# Side chains at work: a minibinder on a BRCT domain-containing protein

We begin with a helical minibinder of 82 residues, which lays its first two helices against our target, a BRCT domain-containing protein.

Starting design: NEEIRRIEELNEAMFVRAESMEDFAIYKSLFENAYPGYVDKYSGFYDKMRKLVRKRVASGKATLKERAKTFRKLLKEFKAQQ

Target: MANKKSSKEDIEKKEDVAQTFVYIGPTIPQLSILKHKLFKNGLSPECEKLISHIPGAKCLFVATSDFSDAEKRLSDKTSVEYVMYSRVSSSIMEIK

On helix 1, Leu10 and Ala13 rest against the target's His36, with Leu10 also reaching Phe67. Around them, Arg6, Glu9 and Arg17 meet target Glu71, Lys35 and Leu34, respectively. On helix 2, Ile26 and Tyr27 cover target Leu38, Asp23 pairs with target Lys40, and Leu30 sits between a target strand and helix.

Every structure and outcome here is computed, not measured. Each candidate carries replacements in the template, our best binder so far.

## 1. Arg6Phe and Leu30Tyr

With Arg6Phe and Leu30Tyr, predicted engagement of the target wanes sharply. In the template, Arg6 makes a salt bridge with target Glu71, while Leu30 nestles among target Val22, Thr64 and Phe67. The candidate has no reliable pose, so we can only suspect lost charge pairing, crowding by tyrosine, or both.

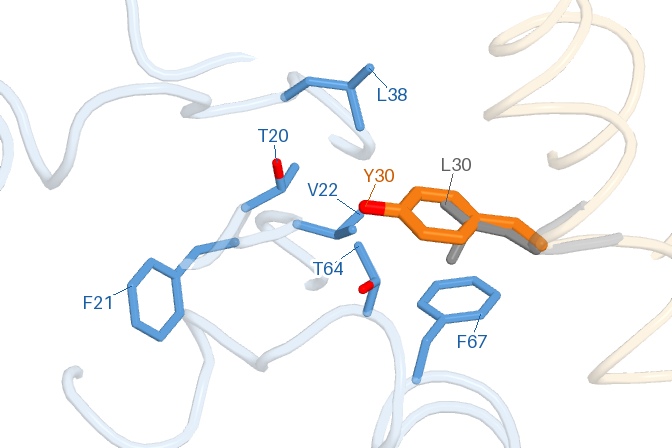
Leu30Tyr overlaid on the template's pose, with the old side chain gray, the new one orange, and target residues including Val22, Thr64 and Phe67 blue. Each close-up shows one of several predicted models, with close polar atoms joined by dashes; the text counts only contacts that most of the models share.

## 2. Glu2Asn and Leu10Tyr

The Glu2Asn, Leu10Tyr candidate is expected to bind far less strongly. Position 2 gives up only a glancing touch on target Ser75. Tyr10 still meets target His36 and Phe67, but binder Leu30 loses target Val22, so perhaps the larger ring props the interface apart.

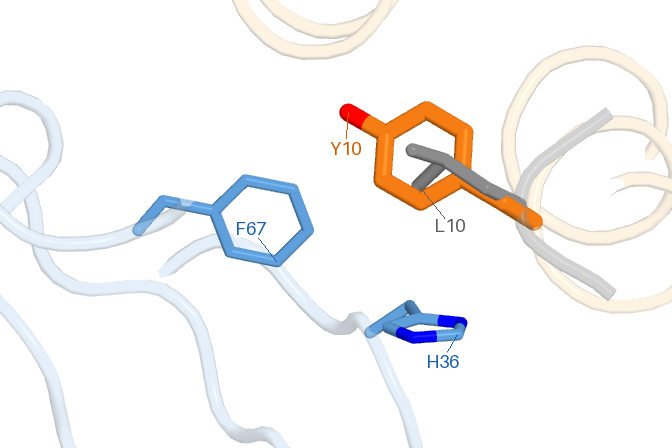
Leu10Tyr beside target His36 and Phe67.

## 3. Arg6Lys and Arg17Glu

Upon Arg6Lys and Arg17Glu, the complex is predicted to form more readily. Lys6 keeps the hydrogen bond to target Ser75 but drops the Glu71 salt bridge. Glu17 stays against target Leu34 and adds a hydrogen bond to the Lys37 backbone. Elsewhere, binder Glu22 and Asp23 gain contacts with target Lys40 and Leu38, respectively. Either replacement could be responsible, and we carry both forward.

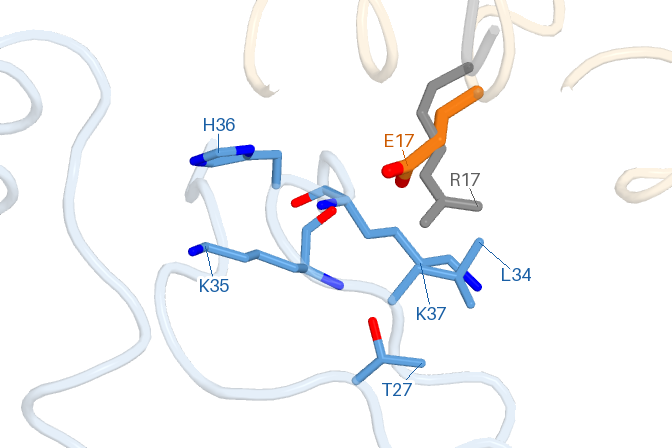
Arg17Glu beside target Leu34, Lys35 and Lys37.

## 4. Lys6Gln and Tyr27Asp

Versus the template, Lys6Gln with Tyr27Asp is modelled to bind far worse. No dependable pose emerges. Tyr27 normally lies against target His36 and Leu38 and hydrogen-bonds to the His36 backbone, and a short, charged aspartate presumably does neither job. The bond from position 6 to target Ser75 may suffer too.

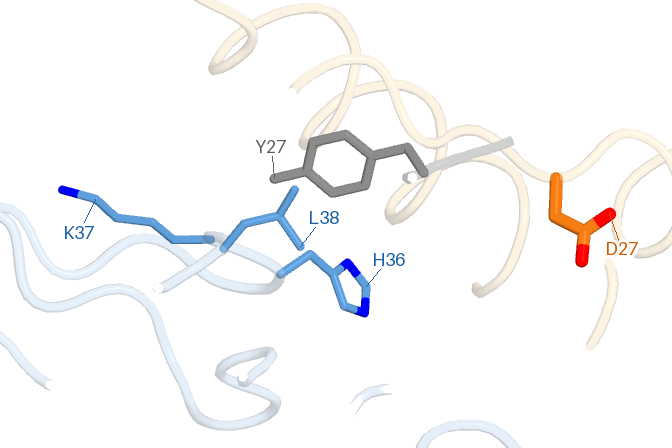
Tyr27Asp overlaid on the template's pose, near target His36 and Leu38.

## 5. Glu17Tyr and Tyr27Trp

Against the same template, Glu17Tyr with Tyr27Trp gives far poorer predicted binding. Both original residues hydrogen-bond to the target backbone, at Lys37 and His36. Such bonds demand precise geometry, which bulkier rings may upset, though the candidate's placement is too uncertain to tell.

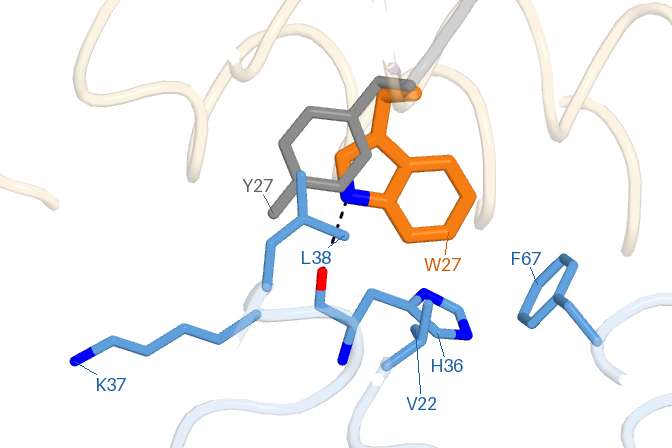
Tyr27Trp with target His36, Leu38 and Phe67.

## 6. Leu30Phe and Leu64Ala

Under Leu30Phe and Leu64Ala, interaction is expected to be strongly disfavoured. We get no trustworthy pose. Leu64, on helix 4, only grazes target Leu34, whereas Leu30 fits among target Val22, Thor64 and Phe67. A rigid ring may fit badly there, although trimming Leu64 could also disturb the binder's fold.

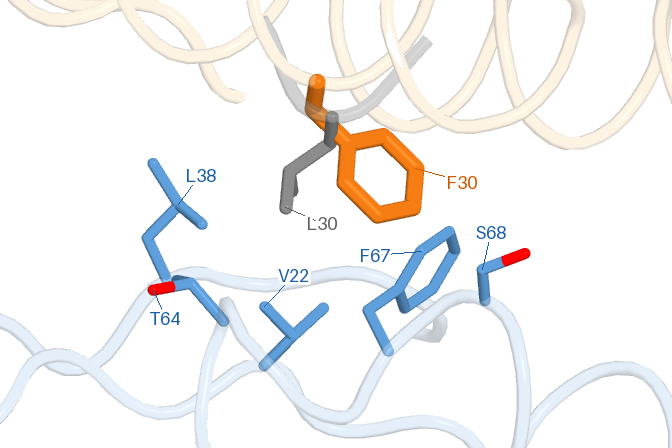
Leu30Phe overlaid on the template's pose, among target Val22, Thr64 and Phe67.

## 7. Glu17Arg and Asp23Thr

With Glu17Arg and Asp23Thr, predicted engagement persists about unchanged. Arg17 keeps target Leu34 and bonds to the backbone of Lys35 instead of Lys37. Thr23 trades a salt bridge with target Lys40 for a hydrogen bond and packing. Binder Ala13 and Glu22 lose contacts while Asn33 and Ala34 gain some, so the changes plausibly cancel. We keep the template.

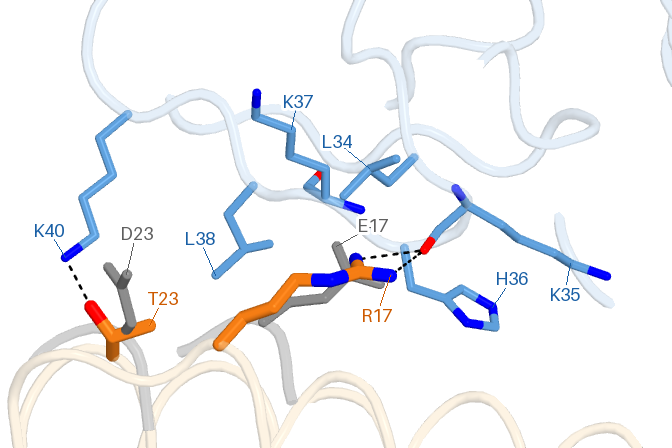
Glu17Arg and Asp23Thr with target Leu34, Lys35 and Lys40.

## 8. Leu10Glu and Asp23Lys

The Leu10Glu, Asp23Lys candidate is predicted to bind much less strongly. Its pose is unresolved, but chemistry suggests two problems. Glutamate puts a charge where leucine covers target His36 and Phe67, and lysine turns an attraction to target Lys40 into likely repulsion.

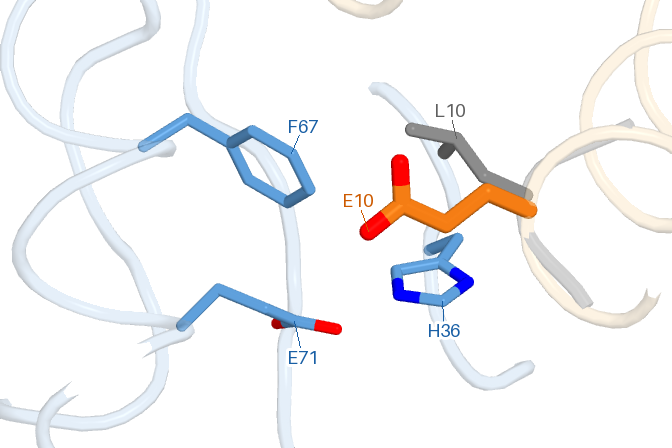
Leu10Glu overlaid on the template's pose, near target His36, Phe67 and Glu71.

## 9. Leu30Trp and Asn33His

Upon Leu30Trp and Asn33His, the modelled complex forms far less readily. Asn33 merely brushes target Ser68, so suspicion falls on tryptophan, probably too large for leucine's place beside target Val22 and Phe67. We have no convincing pose to confirm that.

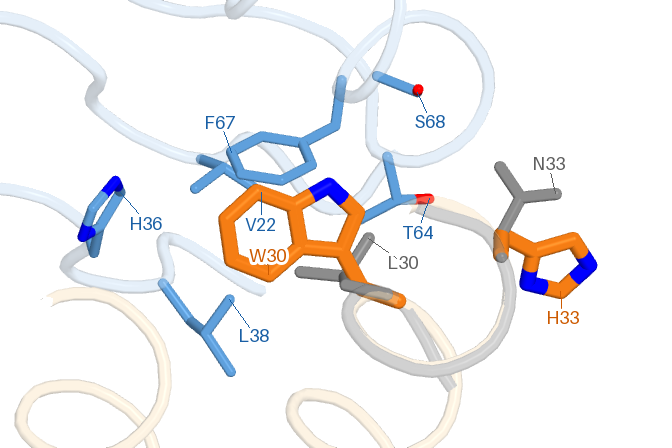
Leu30Trp and Asn33His overlaid on the template's pose, near target Val22, Phe67 and Ser68.

## 10. Ala13Leu and Glu17Met

As for Ala13Leu with Glu17Met, the computed grip is much looser. Leu13 still touches target His36, and Met17 lies against target Leu34 and Lys37 without the backbone hydrogen bond. Meanwhile, binder Lys6, Glu9 and Leu10 lose target Ser75, Lys35 and His36, respectively. Extra bulk at position 13 may be levering helix 1 away.

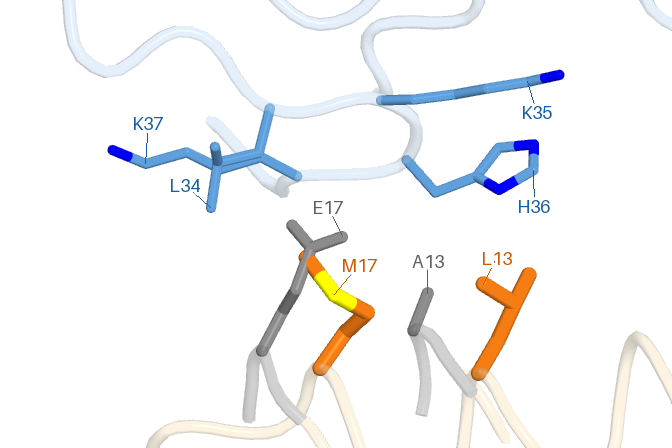
Ala13Leu and Glu17Met with target Leu34, His36 and Lys37.

## 11. Tyr27Leu and Arg67Lys

Versus the template, Tyr27Leu with Arg67Lys is predicted to bind far worse. Leu27 keeps target Leu38 but loses both the packing and the hydrogen bond at His36, and binder Glu17 loses its backbone bond too. Binder position 67 has no lasting target contact either way, making the missing tyrosine the likelier cause.

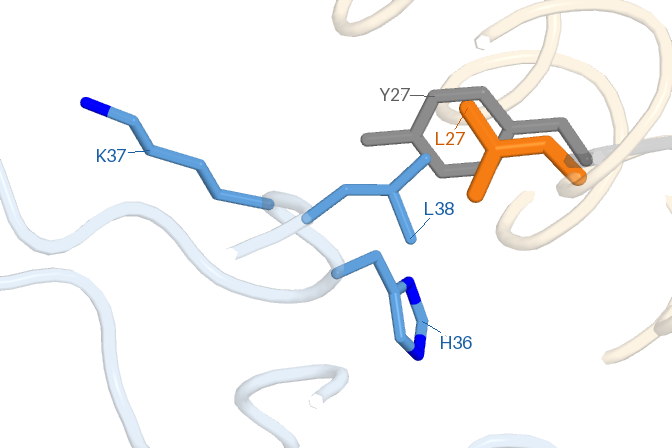
Tyr27Leu beside target His36, Lys37 and Leu38.

## 12. Ala13Gly and Tyr35Phe

Under Ala13Gly and Tyr35Phe, the modelled interaction is heavily disfavoured. Glycine removes the methyl group that meets target His36, and it tends to loosen helices. Tyr35, in a binder loop, has no regular target contact, though its hydroxyl might support the fold. Without a settled pose, both explanations remain guesses.

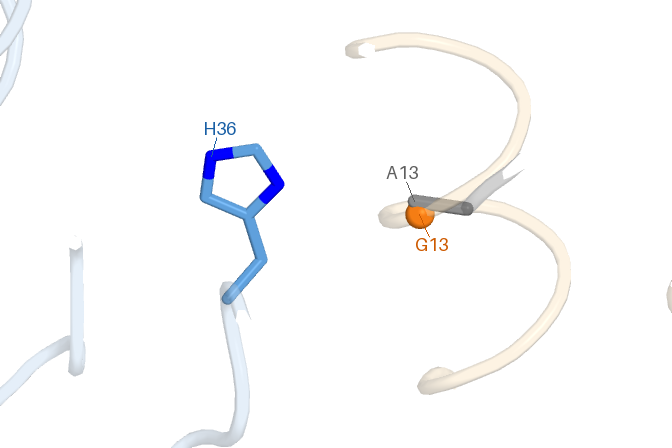
Ala13Gly beside target His36.

## 13. Lys6Arg and Leu10Arg

With Lys6Arg and Leu10Arg, predicted engagement falls steeply. No credible pose appears. The starting design already accommodates Arg6, so the likelier trouble is Arg10, which brings a long, charged side chain to leucine's seat on target His36 and Phe67.

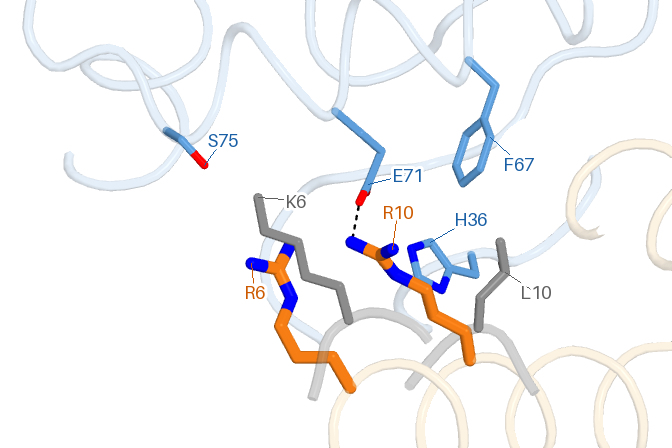
Lys6Arg and Leu10Arg with target His36, Phe67, Glu71 and Ser75.

## 14. Ile26Trp and Tyr27Met

The Ile26Trp, Tyr27Met candidate is expected to bind far less strongly. Both template residues cover target Leu38. The new pose is uncertain, but tryptophan may crowd that patch, and methionine lacks tyrosine's hydroxyl for bonding to the target's His36 backbone.

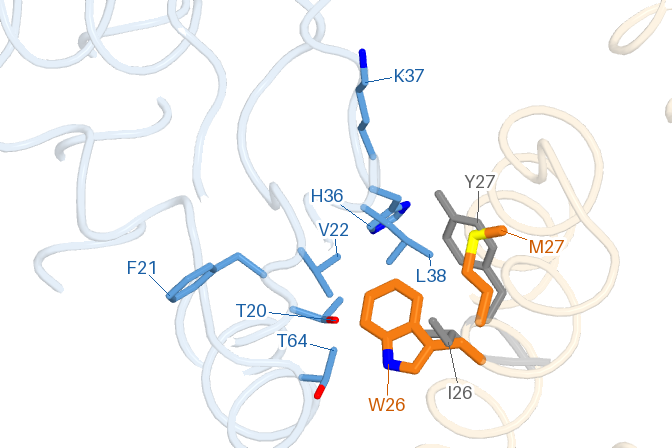
Ile26Trp and Tyr27Met overlaid on the template's pose, near target Val22, His36 and Leu38.

## 15. Glu17Gln and Val57Ile

Upon Glu17Gln and Val57Ile, the complex is predicted to form more readily. Gln17 keeps target Leu34, and its backbone hydrogen bond moves from target Lys37 to Lys35. Unlike glutamate, its amide can donate to a carbonyl. Position 57, on helix 3, has no sustained target contact before or after, but isoleucine might improve internal packing. We cannot separate the two, and both join the template.

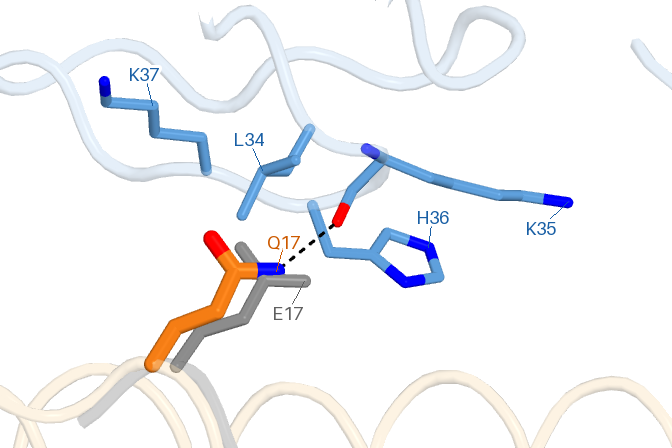
Glu17Gln beside target Leu34, Lys35 and Lys37.

## 16. Leu30Trp and Asn33His

Returning to Leu30Trp and Asn33His on this template, we find a much looser predicted hold. Trp30 keeps target Thr64 and reaches Leu38, but abandons Val22 and Phe67. His33 makes no stable contact, and binder Glu22 loses target Lys40. This suggests that the large ring cannot settle where leucine does.

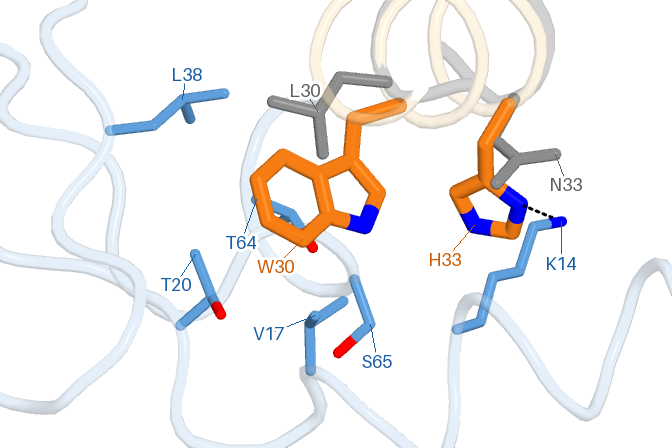
Leu30Trp and Asn33His near target Leu38 and Thr64, with the template overlaid on the new pose.

## 17. Ala13Gly and Asn33Asp

Versus the template, Ala13Gly with Asn33Asp is computed to bind worse. Gly13 loses contact with target His36, while Asp33 skims target Ser68 just as asparagine does. The missing methyl group is a plausible cause, though the added charge may contribute.

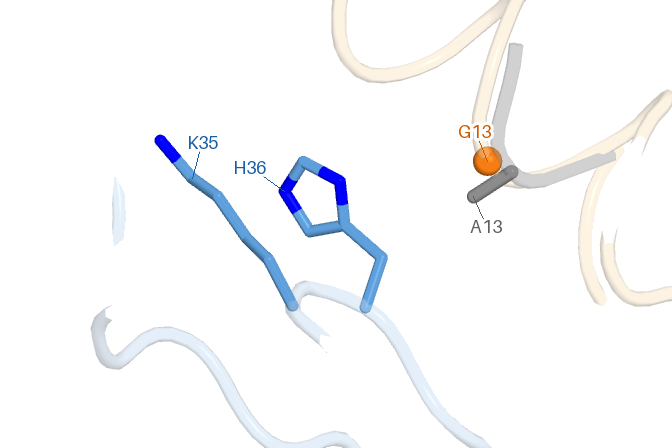
Ala13Gly near target Lys35 and His36.

## What this target wants

The best design overall is candidate 15, which differs from the start by Arg6Lys, Arg17Gln and Val57Ile. It is predicted to bind far better than the start, with a confidently modelled interface.

Final design: NEEIRKIEELNEAMFVQAESMEDFAIYKSLFENAYPGYVDKYSGFYDKMRKLVRKRIASGKATLKERAKTFRKLLKEFKAQQ

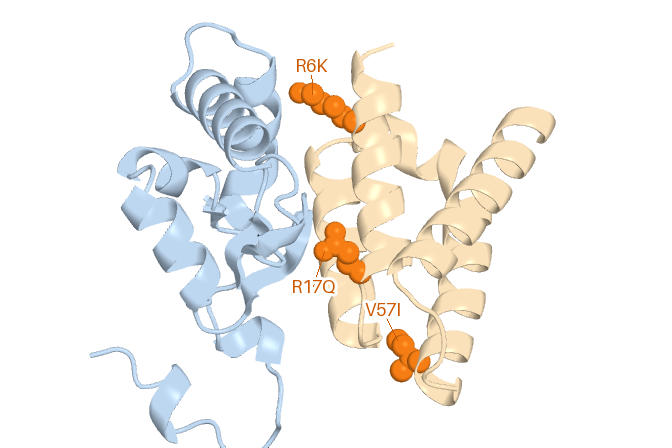
The final complex, with the target pale blue, the binder pale orange and side chains that differ from the start as orange spheres.

Because the replacements come in pairs, our lessons about single positions are inferences. The predictions favor a closely fitted centre: Leu10 on target His36 and Phe67, a small Ala13 against His36, and Leu30 among target Val22, Thr64 and Phe67. Ile26 and Tyr27 cover target Leu38, with the tyrosine also bonding to the His36 backbone.

At the rim, they favor polar side chains and allow more variety. Lys6 reaches target Ser75, Glu9 pairs with target Lys35, and Glu22 and Asp23 face target Lys40, although threonine appears tolerable at 23. Position 17 suits a side chain, such as glutamine, that can lie on target Leu34 while hydrogen-bonding to the nearby backbone.

The predictions steer us away from aromatic rings at binder position 30, charge or extra bulk at 10, glycine or leucine at 13, and giving up the tyrosine at 27.